Engineer: The target is the RGS domain of mouse Regulator of G-protein signaling 22.

Target sequence: AFRKALLNPVIARQFQRFVALKGDLLENGVLFWQEVQKFKDLCHSHCDESIIHKKITTIINCFINSYIPPALQIDIPVEQAQKILEHRKELGPYVFREAQMTIFGVLFKFWPQFCEFRKNLTDEK

Starting minibinder: PSEAERRRGARRRVRRALRRAAPAAVRYLAAGDDLSDDDINDIQDVALEFMAILHDGAEFITPAEQREARRQLRALQRRLRRLLRAR

Computed backbone of the complex, before any changes:
């Protein structure tokens, strides 16, 4: 259910705005998760290898390399970030797999409360 | 980060959210019922944001702001019921 919600543009936007109040890194986490999903879609398509490599670089510069303003920092262990930077060529299509799983788990903590609030959108209590 | 830094961050996020949500609520509550699906989704966004502010951020807003946010939320909820019923 939560995975399906993150794939839905309307629900994911609502969830992103909801978690932004909970922490700045959480909002960025939603963006990161979605960009990795787009990356996976590119890897399964007939896309040119250069386009795939450019996408990897863009994701790294936006979310992983904290030294480049306006970087969108995400809440992952430093070990995961280092592994991405050091082993991107070896990991290829799987370069963001572990980080995406970590972010999914972090965001899932807020899913039950979000669902409760969505139920109450038309409730006058 | 220290507890004081965490609280300052939380306050900043709540104040920013209120500054965004309150004017949006005024605009949507003043608008006619000729609203697109995107507008209805925006109203849902604003209502959810007020719920979060009131649930987690009440300590960072004044009692007057809290009362206004509750009033705007209830008005948005009534508007949503009407708009969704019409569809």
């Amino acid at each position: 259910a939560f995975r399906k919600a993150l794939l839905n543009p309307v629900i994911a936007r609502q969830f992103q705005r909801f978690v932004a109040l909970k922490g700045d890194l959480l909002e960025n986490g939603v963006l990161f998760w979605q960009e990795v999903q787009k990356f996976k879609d590119l890897c399964h398509s007939h896309c040119d290898e250069s386009i795939i490599h450019k996408k990897i670089t863009t994701i790294i510069n936006c979310f992983i390399n904290s030294y480049i303003p306006p970087a969108l920092q995400i809440d992952i262990p430093v070990e995961q970030a280092q592994k991405i930077l050091e082993h991107r060529k070896e990991l290829g299509p799987y370069v963001f797999r572990e980080a995406q799983m970590t972010i999914f788990g972090v965001l899932f903590k807020f899913w039950p409360q979000f669902c409760e609030f969505r139920k109450n959108l038309t409730d006058e209590k | 980060p220290s507890e004081a830094e965490r609280r300052r961050g939380a306050r900043r996020r709540v104040r920013r959210a209120l500054r965004r949500a309150a004017p949006a609520a005024v605009r949507y509550l003043a608008a006619g019922d000729d609203l697109s699906d995107d507008d209805i989704n925006d109203i849902q966004d604003v209502a959810l944001e007020f719920m979060a502010i009131l649930h987690d951020g009440a300590e960072f807003i004044t009692p007057a702001e809290q009362r206004e946010a509750r009033r705007q939320l209830r008005a948005l909820q009534r508007r949503l019921r009407r708009l969704l019923r019409a569809r």

Analyst: Every structure and every verdict on binding here comes from computation rather than experiment.

Engineer: What happens with R13M in the binder's first helix and D42W in its second?

Analyst: The modelled interface deteriorates sharply. In the starting design, binder Arg13 hydrogen-bonds to the backbone of target Leu21 and lies along the stretch from there to Asp24, while binder Asp42 forms a salt bridge with the target's own Arg13. Both replacements remove a charge, which may matter, but the variant has no reliable placement to inspect.

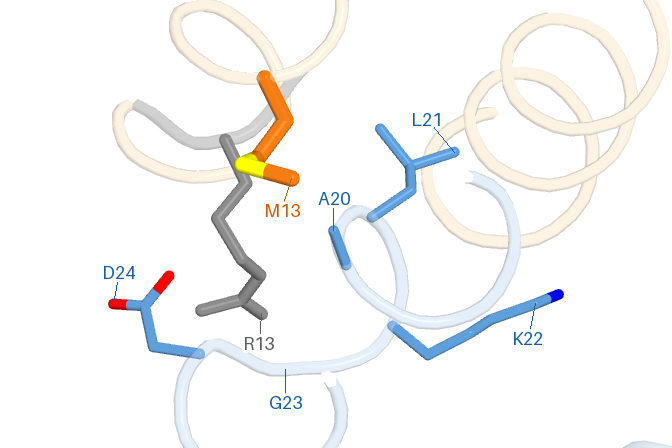
R13M laid onto the earlier pose, with the old side chain gray, the new one orange and target Ala20 through Asp24 blue. Only one of the repeated predictions is pictured each time, with dashes for its possible hydrogen bonds; the text follows the consensus of the predictions, so the two can differ.

Engineer: How about D56Q in helix 2 with Q77D in helix 3?

Analyst: The model shows a large deterioration and no dependable pose. Binder Asp56 normally pairs with target Lys22, and binder Gln77 hydrogen-bonds to the backbone of target Asn120. Glutamine cannot form that salt bridge, and aspartate lacks glutamine's hydrogen-bond donor, so either change could be responsible.

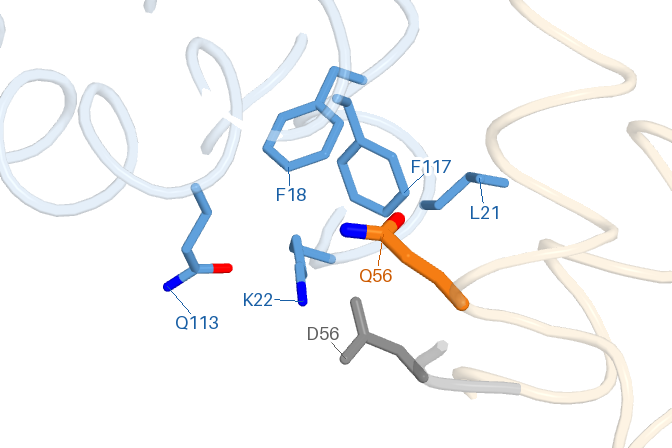
D56Q with target Phe18, Leu21, Lys22, Gln113 and Phe117.

Engineer: What do A17M, L48N and A52D do together?

Analyst: They make the modelled interface much worse, leaving the binder's position uncertain. Before the changes, binder Ala17 grazes target Leu21, binder Leu48 sits against target Gln14, Phe117, Arg118 and Leu121, and binder Ala52 rests on target Phe18. Polar side chains at 48 and 52 probably suit this largely hydrophobic patch poorly, since burial strips away their water.

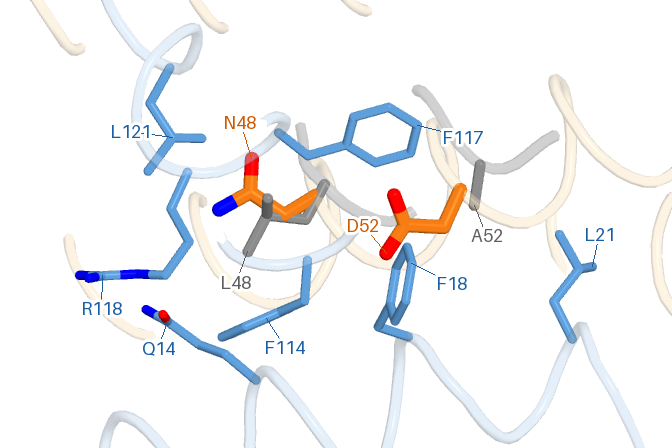
L48N and A52D laid onto the earlier pose, near target Phe18, Phe114, Phe117 and Leu121.

Engineer: And R13T, A52M and Q77Y, one in each helix?

Analyst: The interface deteriorates severely in the prediction, and no trustworthy pose emerges. Threonine is probably too short to reproduce binder Arg13's contacts, methionine may crowd target Phe18, and tyrosine may miss the backbone of target Asn120. The trial cannot separate these possibilities.

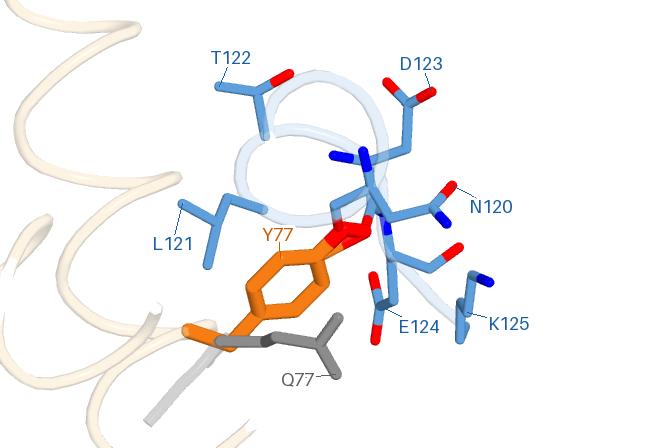
Q77Y beside target Asn120 through Lys125.

Engineer: What follows from R13G, D45H and R81S?

Analyst: A steep deterioration of the modelled interface, with a shifted pose. Binder Asp45 loses its salt bridges to target Arg13 and Arg17, and the histidine only brushes target Glu35 and Lys38. Binder Arg81 gives up its hold on target Thr122 and Glu124, and neither Gly13 nor Ser81 of the binder finds a lasting partner. Removing charged contacts from all three helices plausibly lets the binder slide.

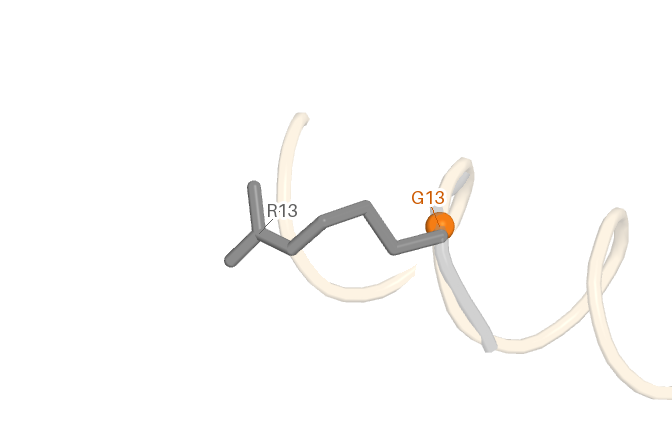
R13G with the old binder laid onto the variant's pose and no target residue close enough to draw.

Engineer: How do A17F, D56L and R81V fare?

Analyst: The modelled interface deteriorates greatly, with no clear placement for the binder. Leucine and valine cannot keep the salt bridges to target Lys22 and Glu124, and phenylalanine may be too bulky beside target Leu21. The starting sequence remains the best design so far.

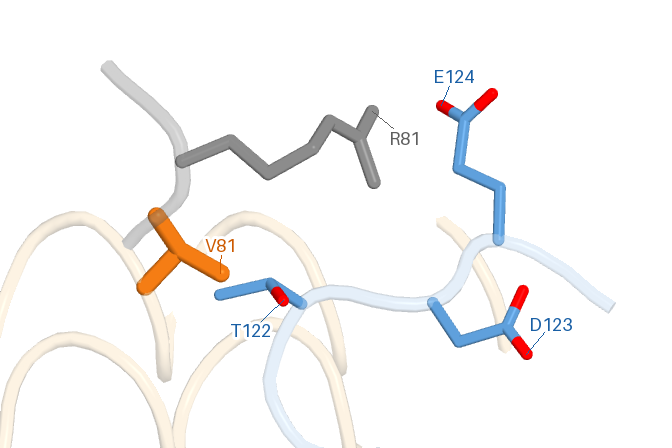
R81V laid onto the earlier pose, beside target Thr122, Asp123 and Glu124.

Engineer: What about A47I in helix 2 with R79L in helix 3?

Analyst: The modelled interface improves, and both changes carry forward. Binder Ala47 hardly reaches target Leu121, whereas isoleucine packs against it. Position 79 has no consistent target contact either way, so the added hydrophobic packing is the likelier explanation, though it is not isolated. Elsewhere, binder Arg13 takes over from Arg16 in a salt bridge to target Asp24, and binder Ala17 replaces Val14 against target Leu21. Binder Asp42 loses its salt bridge.

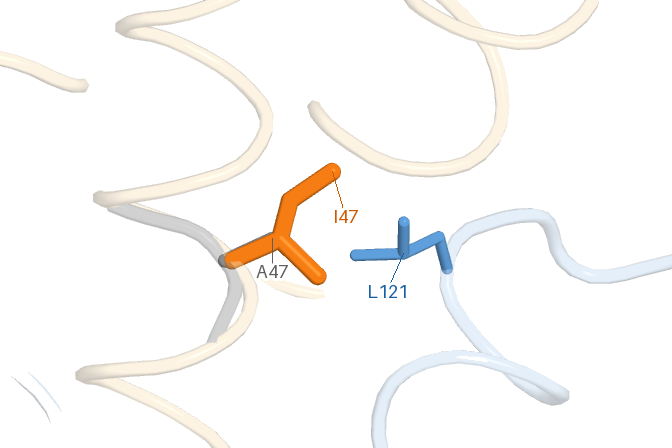
A47I beside target Leu121.

Engineer: On that background, what do N41E, M51R and H55V give?

Analyst: The predicted interface deteriorates badly, and the binder adopts a different pose. These helix 2 residues previously meet target Val10, Gln113, Phe117 and Asn120. Now binder Glu41 engages target Lys54 and Thr58, binder Arg51 meets target Pro69 through Ala71, and binder Val55 has no stable partner. Losing both the methionine and the histidine that cover target Phe117 may undermine the original site.

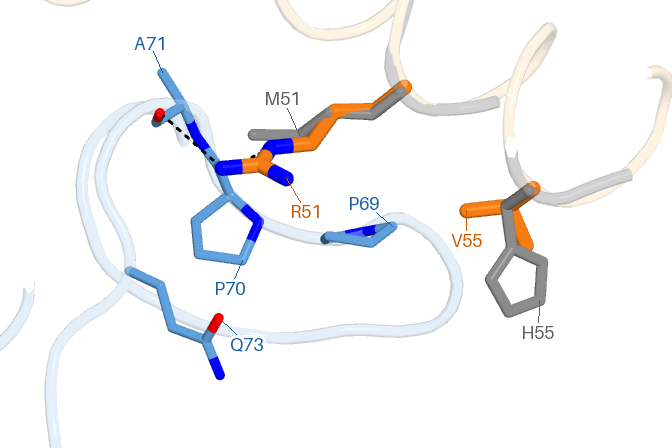
M51R and H55V with the old binder laid onto the variant's pose, near target Pro69, Pro70, Ala71 and Gln73.

Engineer: How does the design respond to R20K, L48V and R81K?

Analyst: Its modelled interface deteriorates sharply, and the pose is unresolved. In the best design so far, binder Arg20 lies against target Arg17, binder Leu48 reaches target Phe117 and Leu121, and binder Arg81 pairs with target Asp123. Each change keeps its chemical class but shortens the side chain, suggesting that reach or shape matters in at least one place.

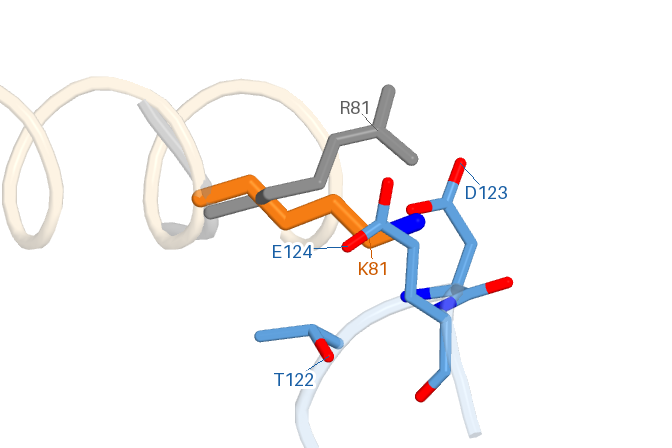
R81K laid onto the earlier pose, with target Thr122, Asp123 and Glu124.

Engineer: What is the result of A17L with A52I?

Analyst: A large deterioration in the modelled interface. Binder Leu17 still touches target Leu21, and binder Ile52 adds target Leu21 and Phe117 to the alanine's contact with Phe18, while binder Leu48 loses target Arg118. The contacts do not readily explain the outcome, although extra bulk might keep the helices from seating closely.

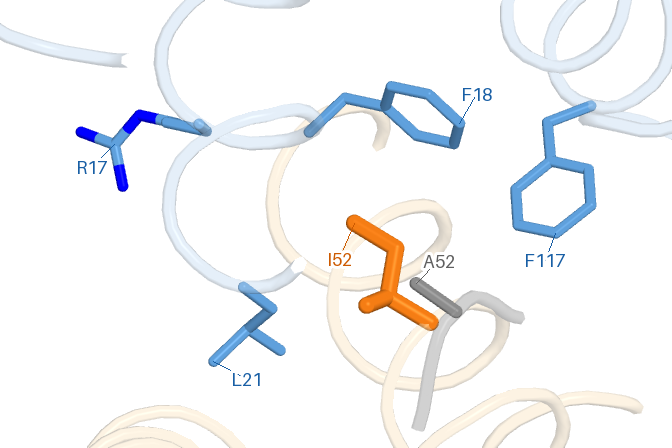
A52I among target Arg17, Phe18, Leu21 and Phe117.

Engineer: And R20Y, I47L and R78I?

Analyst: The modelled interface deteriorates heavily as the binder moves to another pose. The old residues touch target Arg17, Leu121 and, faintly, Asp123, respectively, but none of the new ones holds a contact. Leucine may fit position 47 less well than isoleucine, though the accompanying changes leave that open.

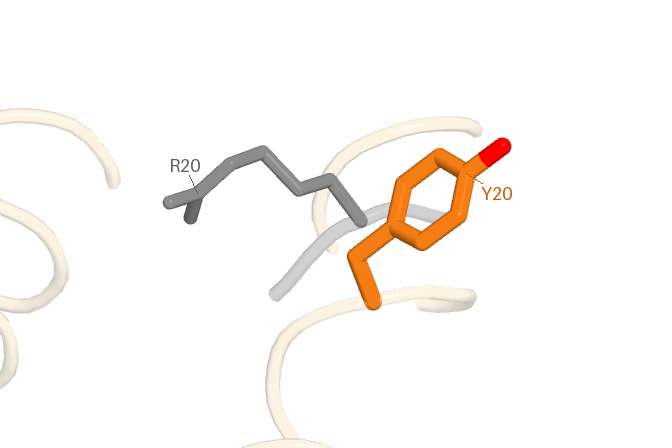
R20Y with the old binder laid onto the variant's pose and no target residue within drawing range.

Engineer: What happens with R13E and R20H, both in helix 1?

Analyst: In the model, the interface deteriorates markedly. Binder Glu13 puts a negative charge near target Asp24 and Glu27, where arginine offers a salt bridge to Asp24 and a hydrogen bond to the Leu21 backbone. Binder His20 only skims target Arg17. Any relief from removing the positive charge there seems outweighed, probably by the new repulsion and lost contacts.

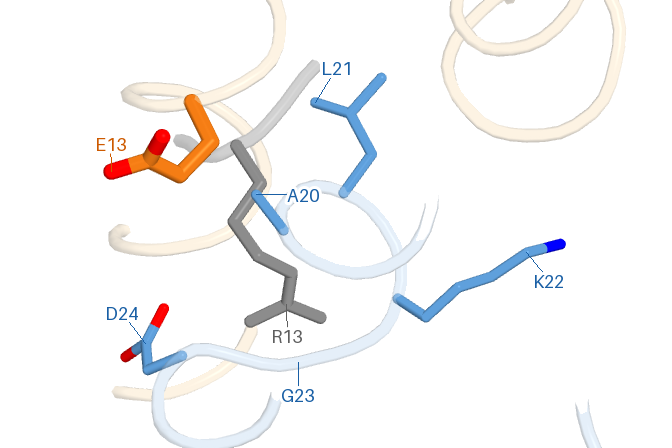
R13E beside target Ala20 through Asp24.

Engineer: How about L80Y and R81H in helix 3?

Analyst: The predicted interface deteriorates severely, without a credible pose. Binder Leu80 normally rests on target Leu121 and Thr122, and binder Arg81 spans target Thr122 through Glu124. Tyrosine may be awkward in the leucine's space, and a shorter, mostly neutral histidine is probably a poor partner for this acidic loop.

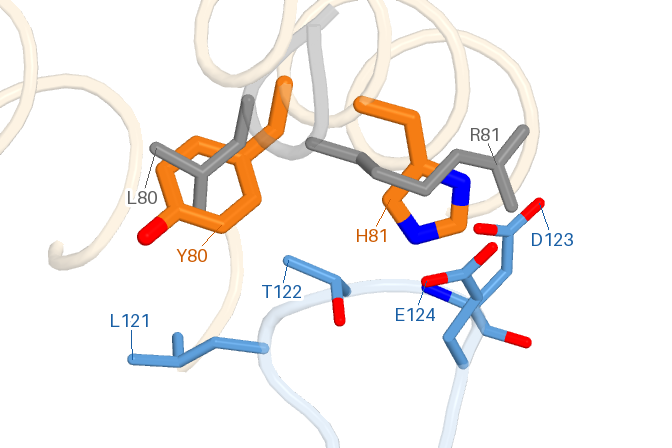
L80Y and R81H laid onto the earlier pose, beside target Leu121 through Glu124.

Engineer: What do Q44H and R81I produce?

Analyst: A major deterioration of the modelled interface, with the binder's placement in doubt. Binder Gln44 hydrogen-bonds to target Gln14 and leans on target Leu121, a geometry that histidine's ring may not match. Isoleucine at 81 also has no charge to offer target Asp123.

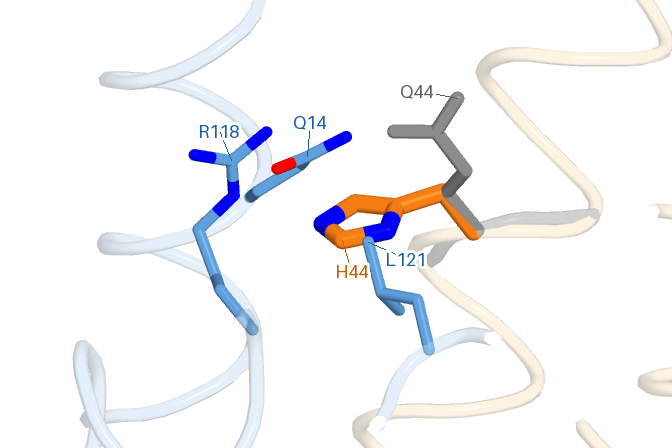
Q44H laid onto the earlier pose, with target Gln14, Arg118 and Leu121.

Engineer: Where do A17Y, H55F and D56I lead?

Analyst: The modelled interface deteriorates greatly. Binder Tyr17 gains a hydrogen bond to the backbone of target Arg17. Binder Phe55 keeps target Phe117 but drops the hydrogen bond to Gln113, and binder Ile56 touches target Phe18 and Lys22 without the salt bridge. Hydrophobic contact may be a poor substitute for those polar links, or the tyrosine may be too large.

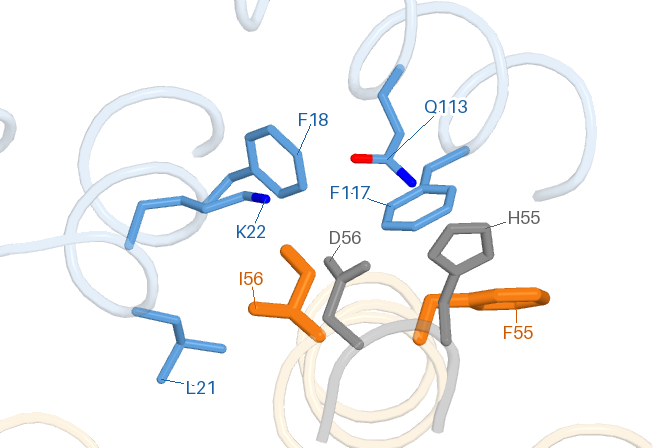
H55F and D56I with target Phe18, Leu21, Lys22, Gln113 and Phe117.

Engineer: What about D45T, Q77R and L84E?

Analyst: These improve the modelled interface, joining A47I and R79L in the best design so far. Where binder Gln77 hydrogen-bonds to the target backbone at Asn120 alone, arginine also bonds at Leu121 and Asp123. Its length and multiple donors plausibly suit the loop's carbonyls, though no single change can take the credit. Binder Thr45 stays against target Arg17 without the aspartate's salt bridges, so those appear dispensable here. Position 84 only grazes target Thr122, before and after.

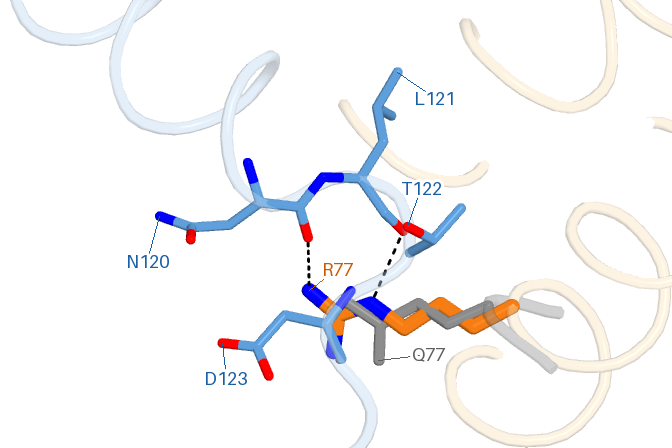
Q77R beside target Asn120, Leu121, Thr122 and Asp123.

Engineer: From there, how do R13Y, Q44I and R81N fare?

Analyst: The interface deteriorates steeply in the prediction. The new side chains still touch target Asp24, Leu121 and Thr122, respectively. Gone are the salt bridges to target Asp24 and Glu124, and the hydrogen bonds to target Gln14 and the Leu21 and Thr122 backbones. Packing alone seems insufficient across these positions, and the changes are dropped.

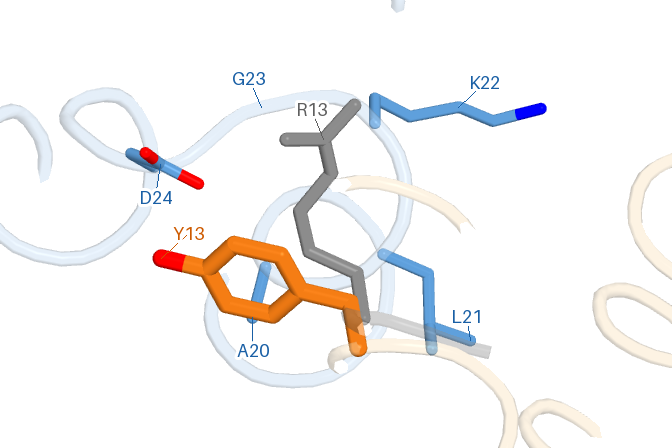
R13Y with target Ala20 through Asp24.

Engineer: What happens with L48I and E49I in helix 2?

Analyst: The modelled interface improves, and both are kept. Binder Ile48 retains target Phe114, Phe117 and Leu121 while trading Gln14 and Arg118 for Phe18, giving it wholly hydrophobic partners. Binder Ile49 settles against target Arg17 and Leu21, which the glutamate scarcely reaches, and binder Ala52 gains target Phe117. A closer hydrophobic fit is a reasonable inference, though either change could supply the gain.

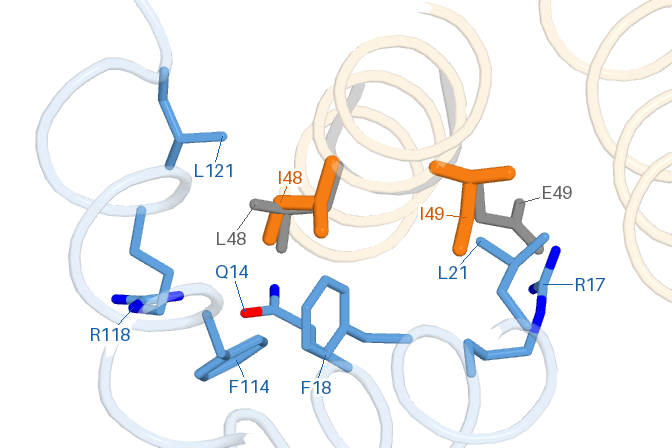
L48I and E49I among target Arg17, Phe18, Leu21, Phe114 and Leu121.

Engineer: Which design is best overall?

Analyst: The one carrying D45T, A47I, L48I, E49I, Q77R, R79L and L84E. Its interface is confidently predicted and ranks far above the start.

Final sequence: PSEAERRRGARRRVRRALRRAAPAAVRYLAAGDDLSDDDINDIQTVIIIFMAILHDGAEFITPAEQREARRQLRALRRLLRRLERAR

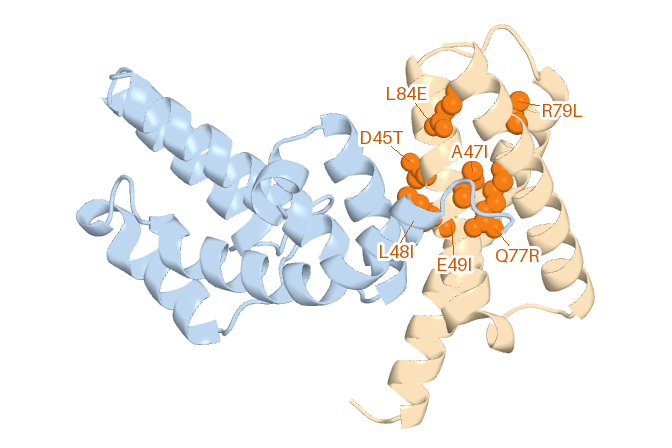
The whole final complex, with the target pale blue, the binder pale orange and side chains that differ from the start as orange spheres.

Engineer: What does this target want from a binder?

Analyst: The predictions favor a hydrophobic center on helix 2. Binder Ile47, Ile48, Ile49, Met51 and a small Ala52 together cover target Phe18, Leu21, Phe114, Phe117 and Leu121.

Around that center, they favor specific polar partners. Binder Arg12 and Arg13 pair with target Asp24, while binder Arg77 and Arg81 engage the backbone and acidic end of target Asn120 through Glu124. Binder Gln44 and His55 hydrogen-bond to target Gln14 and Gln113, respectively, and binder Asp56 pairs with target Lys22.

They disfavor replacing binder Arg13 or Arg81, enlarging Ala17 or Ala52, putting a polar or smaller residue at 48, and making 44, 55 or 56 hydrophobic. Every trial combines changes, so each of these preferences is an inference from the pattern across variants.